Client: What is the starting design, and how does it sit on its target?

Consultant: It is an 84-residue minibinder against a bacterial DUF2218 domain-containing protein. Structures and outcomes alike are computed here, with no assay behind them.

Client: The target sequence is MECFLADVKTEHAGSYLKQLCRHWGHKFPVEFTDEHGKIELPTATCVLDASAAALAVGLTVQDGGDAERMKQVVAEHLQRFGFRETLVFDWRAA

The binder starts as SNMTKKERKAYELYQDLKILIKALDFLEKALEKSSDKEFLSSVVDFVGKRRNYLYEEYADDESEEYLKENDERFERLLKRFKSR

Predicted starting complex, target first:
């Protein structure tokens, strides 16, 4: 398993967390609150933690999963919801 | 109504999609005819909120396919707005 982290600077982290969790909750197992979310994707687990200044994103990709693709999918969905600003995903291995 | 839950969802998506398409048409026309950045920003905000609502409410694979073209259209119009 490979694990990746990104700390996305934004004042709207809670909104993006809820939008993503509501969106993917139609297709995948999702649990979330205003400050924490967990999404069970087919080949990865995505964890989100919202604070006043950042959205912390953790992505754990299963063996045989496409880590670059999964990072791209998560970032693209969050950027779609955050259309008013540019979100920077500085992914790093954990 | 004797509509199934699936049929009702499809009908609601169709109605919401028509609203989004009209909002996109309005944004495109506004971008062509106005230089008022505050007005254009308000229109972008309205259309973007409608697009996000549809993605929050209609996220199954079939519904997403119907939304894709209009999402891509919004992103193109947003890019035009941001380049001004």

Consultant: The binder's second and third helices, and the loop between them, face the target. At one end, binder E56, A59, D61 and E64 meet a polar stretch of target helix carrying Q19, R22, H23, H26 and K27. In the middle, binder R51, N52 and Y55 lie against target R80 and F81. At the other end, binder V44, F74 and L78 gather around F83 in a target loop, and binder D45 pairs with target R84.

Client: What happens with D45N, N52R and L78I?

Consultant: This variant is predicted to bind far worse than the start, which is the running best. It has no reliable pose, so only the old contacts can guide us. D45N removes the charge that pairs with target R84. N52R puts a long cation where a small amide hydrogen-bonds to the backbone of target F81, and L78I reshapes a contact with F83. Any of them could contribute.

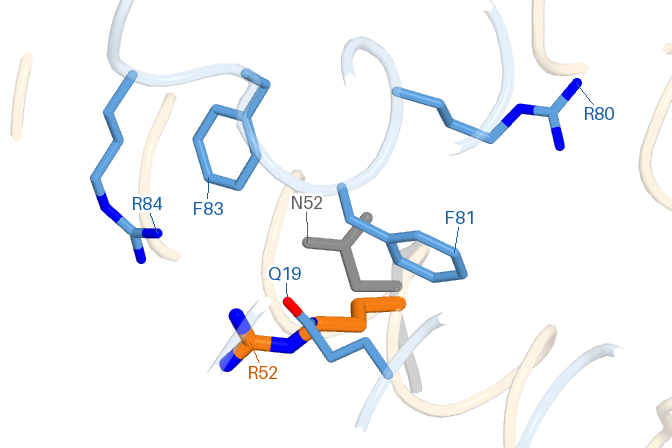
Binder N52R laid onto the earlier pose near target Q19, F81 and F83, with the old side chain gray, the new one orange and target residues blue. Only one of the repeated predictions is pictured each time, with dashes for its possible hydrogen bonds; the text follows the consensus of the predictions, so the two can differ.

Client: And N52D with A59Q?

Consultant: The pair underperforms badly in silico, and its placement is uncertain. Aspartate matches asparagine in size but lacks the amide that can donate a hydrogen bond to the target backbone. Glutamine may crowd the spot where A59, in the binder's loop, rests on target H23 and H26. The two effects cannot be separated.

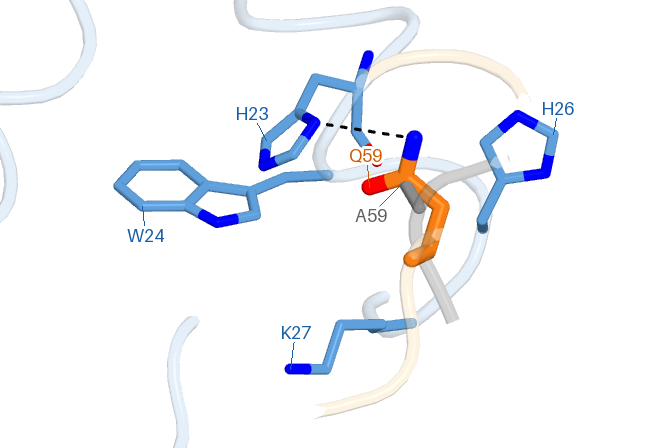
Binder A59Q beside target H23, H26 and K27.

Client: What about G48S and E56D?

Consultant: That variant is predicted to bind much worse, with no dependable pose. Both edits are in the second helix. G48 only grazes target F83, while E56 hydrogen-bonds to Q19 and forms a salt bridge with R22. Aspartate keeps the charge but may fall short of those partners, or serine may need room that glycine leaves free.

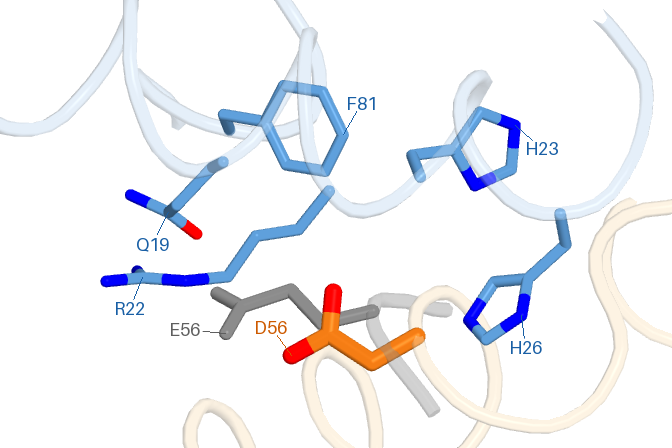
Binder E56D near target Q19, R22 and H26.

Client: How do N52I, Y55K and E56H fare?

Consultant: They underperform by a wide margin in silico, leaving the pose unresolved. Together they remove the amide that meets target F81, the ring that lies against H23, R80 and F81, and the acid that pairs with R22. Losing so much of one helix face plausibly explains the result.

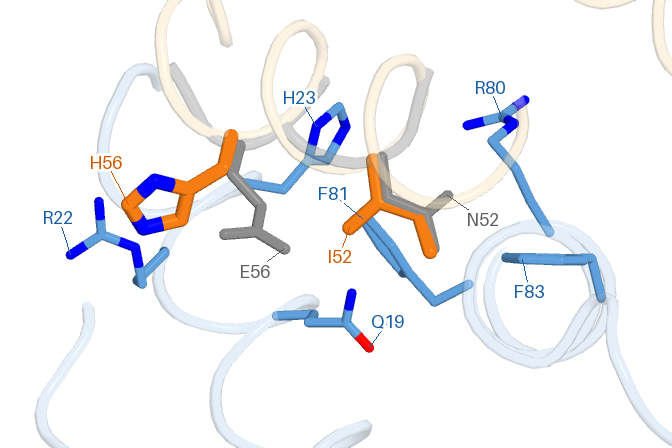
Binder E56H and N52I laid onto the earlier pose near target Q19, R22 and F81.

Client: What does L78K do alone?

Consultant: It is predicted to bind worse. In the binder's third helix, L78 touches target F83. The variant has no trustworthy pose, but a charged tip is probably a poor replacement for a nonpolar surface in that cluster.

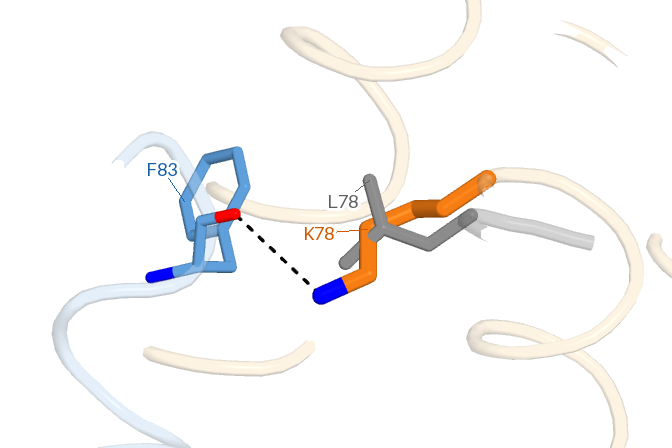
Binder L78K beside target F83.

Client: And S41D?

Consultant: It performs about the same in silico, so the start remains the running best. S41, in the second helix, has no consistent target contact, whereas aspartate forms a salt bridge with R84. Binder D45 already pairs with that arginine, which may be why another acid adds little.

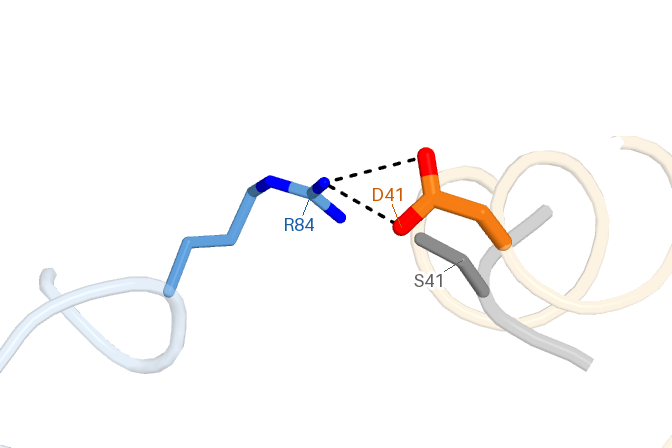
Binder S41D with target R84.

Client: What about D71E?

Consultant: Predicted binding is essentially unchanged, and the edit is not kept. D71, in the third helix, forms a salt bridge with target R80, which the longer glutamate only brushes. Binder E56 also loses its bridge to R22, while binder R51 no longer holds its positive charge close to R80. These changes may offset each other, or the bridges may matter little.

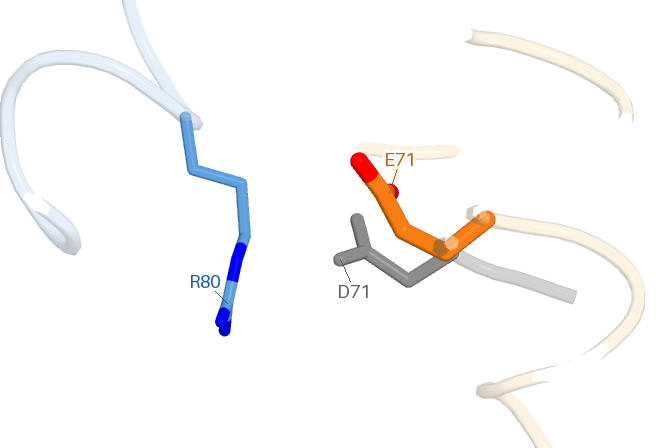
Binder D71E near target R80.

Client: How do G48L, K49W and E56S come out?

Consultant: Predicted binding is far worse, and no convincing pose emerges. Leucine adds bulk at a glycine close to target F83, tryptophan replaces a lysine lying against R84, and serine is unlikely to reach Q19 and R22 as E56 does. Crowding and lost contacts are both possible causes.

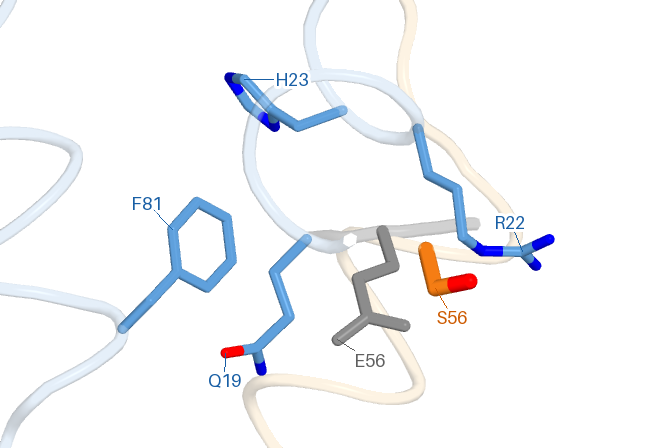
Binder E56S laid onto the earlier pose near target Q19, R22 and H23.

Client: And D45S, A59P and E64L?

Consultant: This variant underperforms heavily in silico and has no settled placement. It removes two acids, D45 facing target R84 and E64 facing H23 and K27. Proline also constrains the binder's loop where it meets H23 and H26. The loss cannot be pinned on one edit.

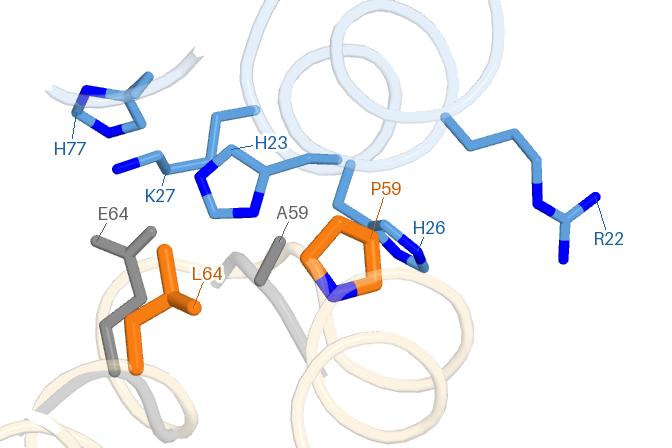
Binder A59P and E64L laid onto the earlier pose near target H23, H26 and K27.

Client: What about D45I, E56Y and K82F?

Consultant: They are predicted to bind much worse, with the pose in doubt. Bulky, uncharged side chains replace the acids paired with target R84 and R22, along with the lysine that hydrogen-bonds to the backbone of F83. Those polar contacts may be hard to replace with nonpolar surface.

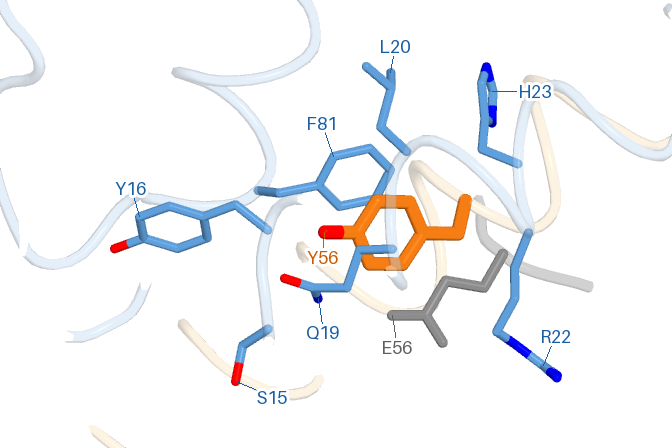
Binder E56Y laid onto the earlier pose near target Q19, R22 and F81.

Client: What does K49W do by itself?

Consultant: It comes out about level in silico and is not carried forward. The lysine sits against the like charge of target R84, while tryptophan rests on F83 instead. The swap sounds favorable, and the contacts do not explain why it gains nothing. It does suggest that the earlier loss with K49W involves G48L or E56S.

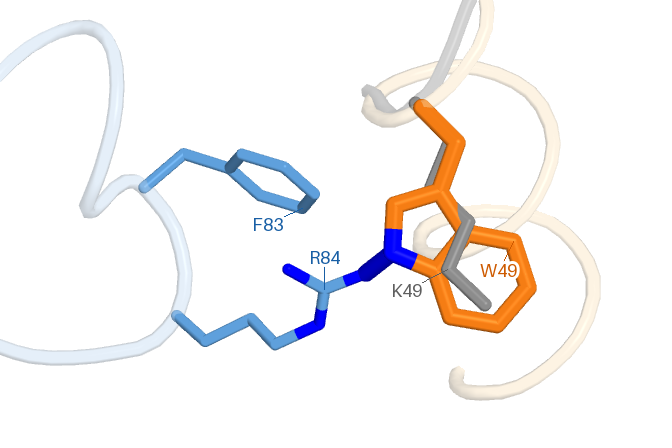
Binder K49W beside target F83 and R84.

Client: How about S41D, Y55F and L67I?

Consultant: This variant is predicted to bind better and becomes the running best. D41 pairs with target R84, and binder D45 now also leans on that arginine. F55 keeps the tyrosine's contacts with H23, R80 and F81, so the hydroxyl appears dispensable. Position 67, in the third helix, has no regular target contact before or after. Since S41D alone is neutral, the gain probably needs at least one of the other edits.

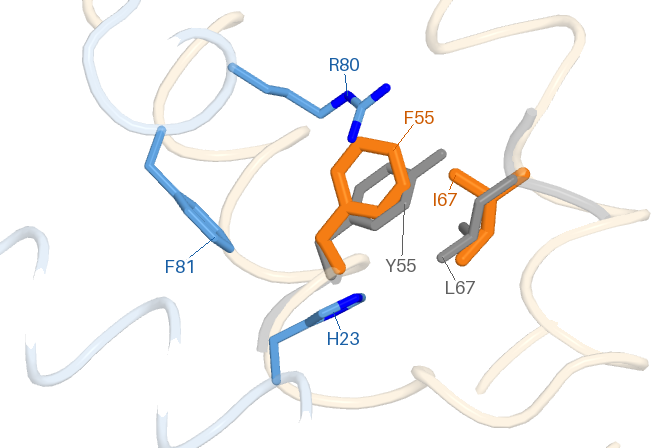
Binder Y55F and L67I, with target H23, R80 and F81.

Client: What do E32D and L78Y do on that background?

Consultant: They outperform the running best by a wide margin in silico, and both are kept. L78 by now scarcely reaches target F83, whereas tyrosine lies against both F83 and R84. An aromatic ring can suit both a phenyl group and an arginine's flat, charged end. Binder D41 gains a backbone hydrogen bond with R84, although D45 stops leaning on it, E56 loses its hydrogen bond to Q19, and A59 leaves H26. Position 32, in the first helix, makes no steady contact, so L78Y is the likelier cause, though it is not isolated.

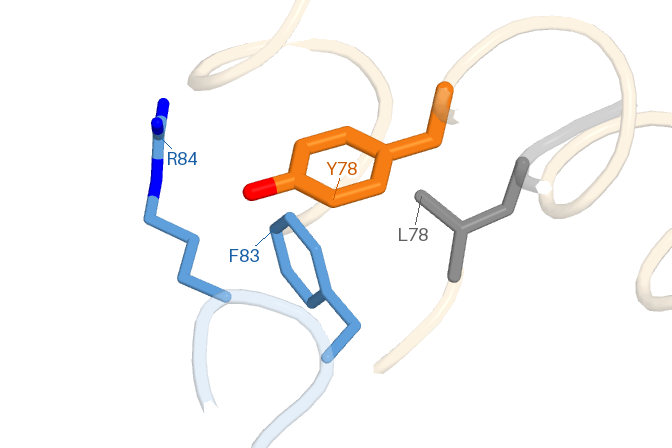
Binder L78Y with target F83 and R84.

Client: And S42K?

Consultant: Predicted binding holds steady, and the running best stays. Neither serine nor lysine at this second-helix position keeps contact with the target, which fits the lack of effect.

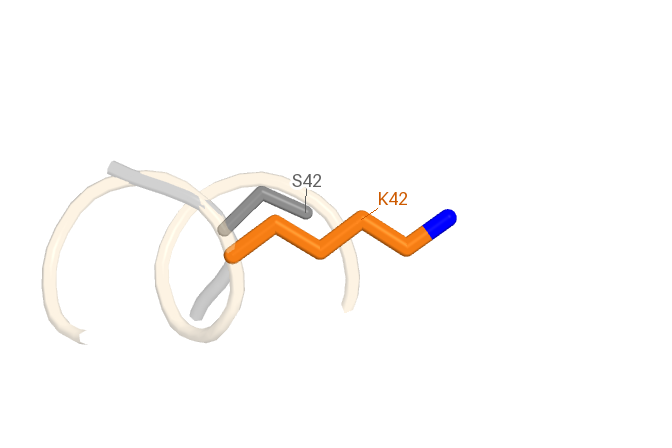
Binder S42K, with no target residue close enough to draw.

Client: What about E75L?

Consultant: It is predicted to bind better and joins the running best. E75, in the third helix, has no stable target contact, and leucine just grazes F83. Elsewhere, binder E64 gains a salt bridge with target R80, binder R51 no longer holds its charge close to that arginine, and F55 loses contact with target H23 and H77. A less polar rim around F83 may help, as may the better charge arrangement at R80.

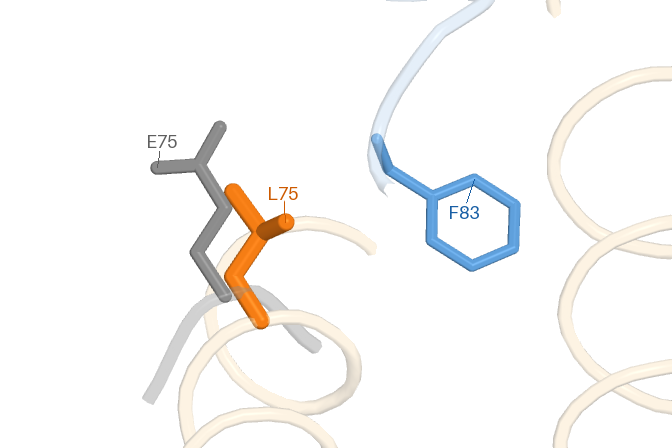
Binder E75L near target F83.

Client: How do L20F and S42K fare together?

Consultant: They roughly match the running best in silico and are not kept. Neither position 20, in the first helix, nor position 42 engages the target before or after. Binder K68 approaches the like charge of target R80 and N52 loses a hydrogen bond to Q19, with little net effect.

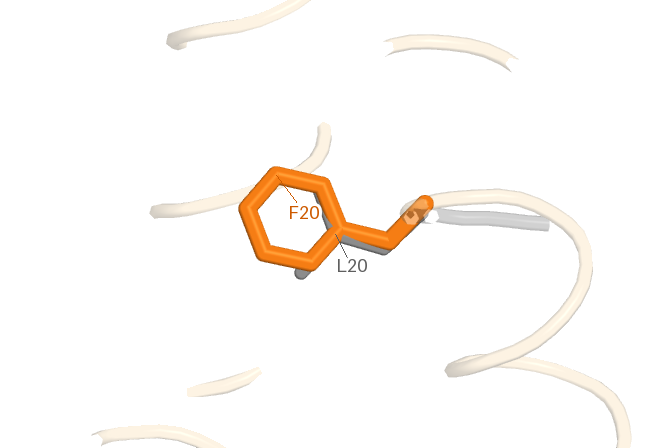
Binder L20F, with no target residue near enough to show.

Client: And F74Y?

Consultant: It is predicted to bind far worse, so F74 stays. Both rings rest on target F83 from the third helix. Binder N52 gains contact with F83 and F55 with H23, while R51 brings its charge near R80 again. These shifts do not clearly explain so large a loss. The added hydroxyl may be costly to bury in a nonpolar cluster.

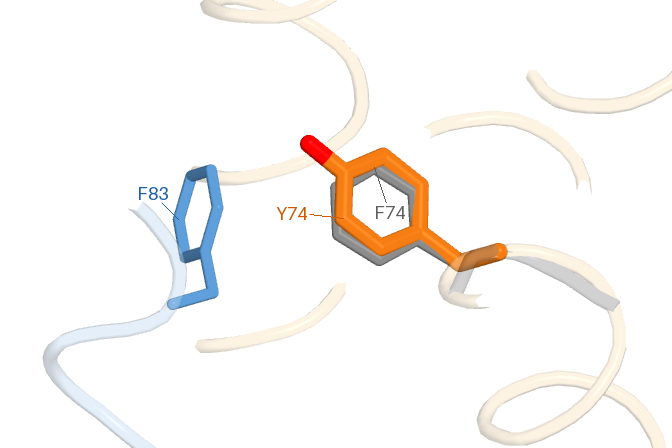
Binder F74Y against target F83.

Client: Which design is best overall?

Consultant: The one carrying E32D, S41D, Y55F, L67I, E75L and L78Y. It is predicted to bind far better than the start, with a confidently modelled interface.

Its sequence is SNMTKKERKAYELYQDLKILIKALDFLEKALDKSSDKEFLDSVVDFVGKRRNYLFEEYADDESEEYIKENDERFLRLYKRFKSR

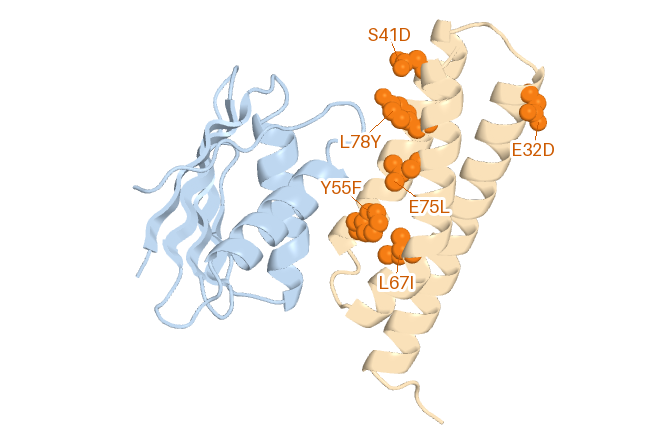
The final complex, with the target pale blue, the binder pale orange and side chains that differ from the start as orange spheres.

Client: What does this target want from a binder?

Consultant: The predictions favor nonpolar and aromatic surface around target F83, with phenylalanine at binder position 74, leucine at 75 and tyrosine at 78, which also reaches R84. In the middle, they favor a ring at 55 against target R80 and F81, with binder R51 and N52 hydrogen-bonding to the backbone there. The best design also keeps E56 against target Q19 and F81, a small A59 against H23 and K27, and acids at 41 and 64 facing R84 and R80, though an extra salt bridge alone need not help.

The clearest things to avoid are tyrosine at 74 and lysine at 78. Every variant that changes binder D45, G48, N52, E56 or A59 is also predicted to bind far worse, but each carries several edits, so those positions call for caution without any one being shown to be essential.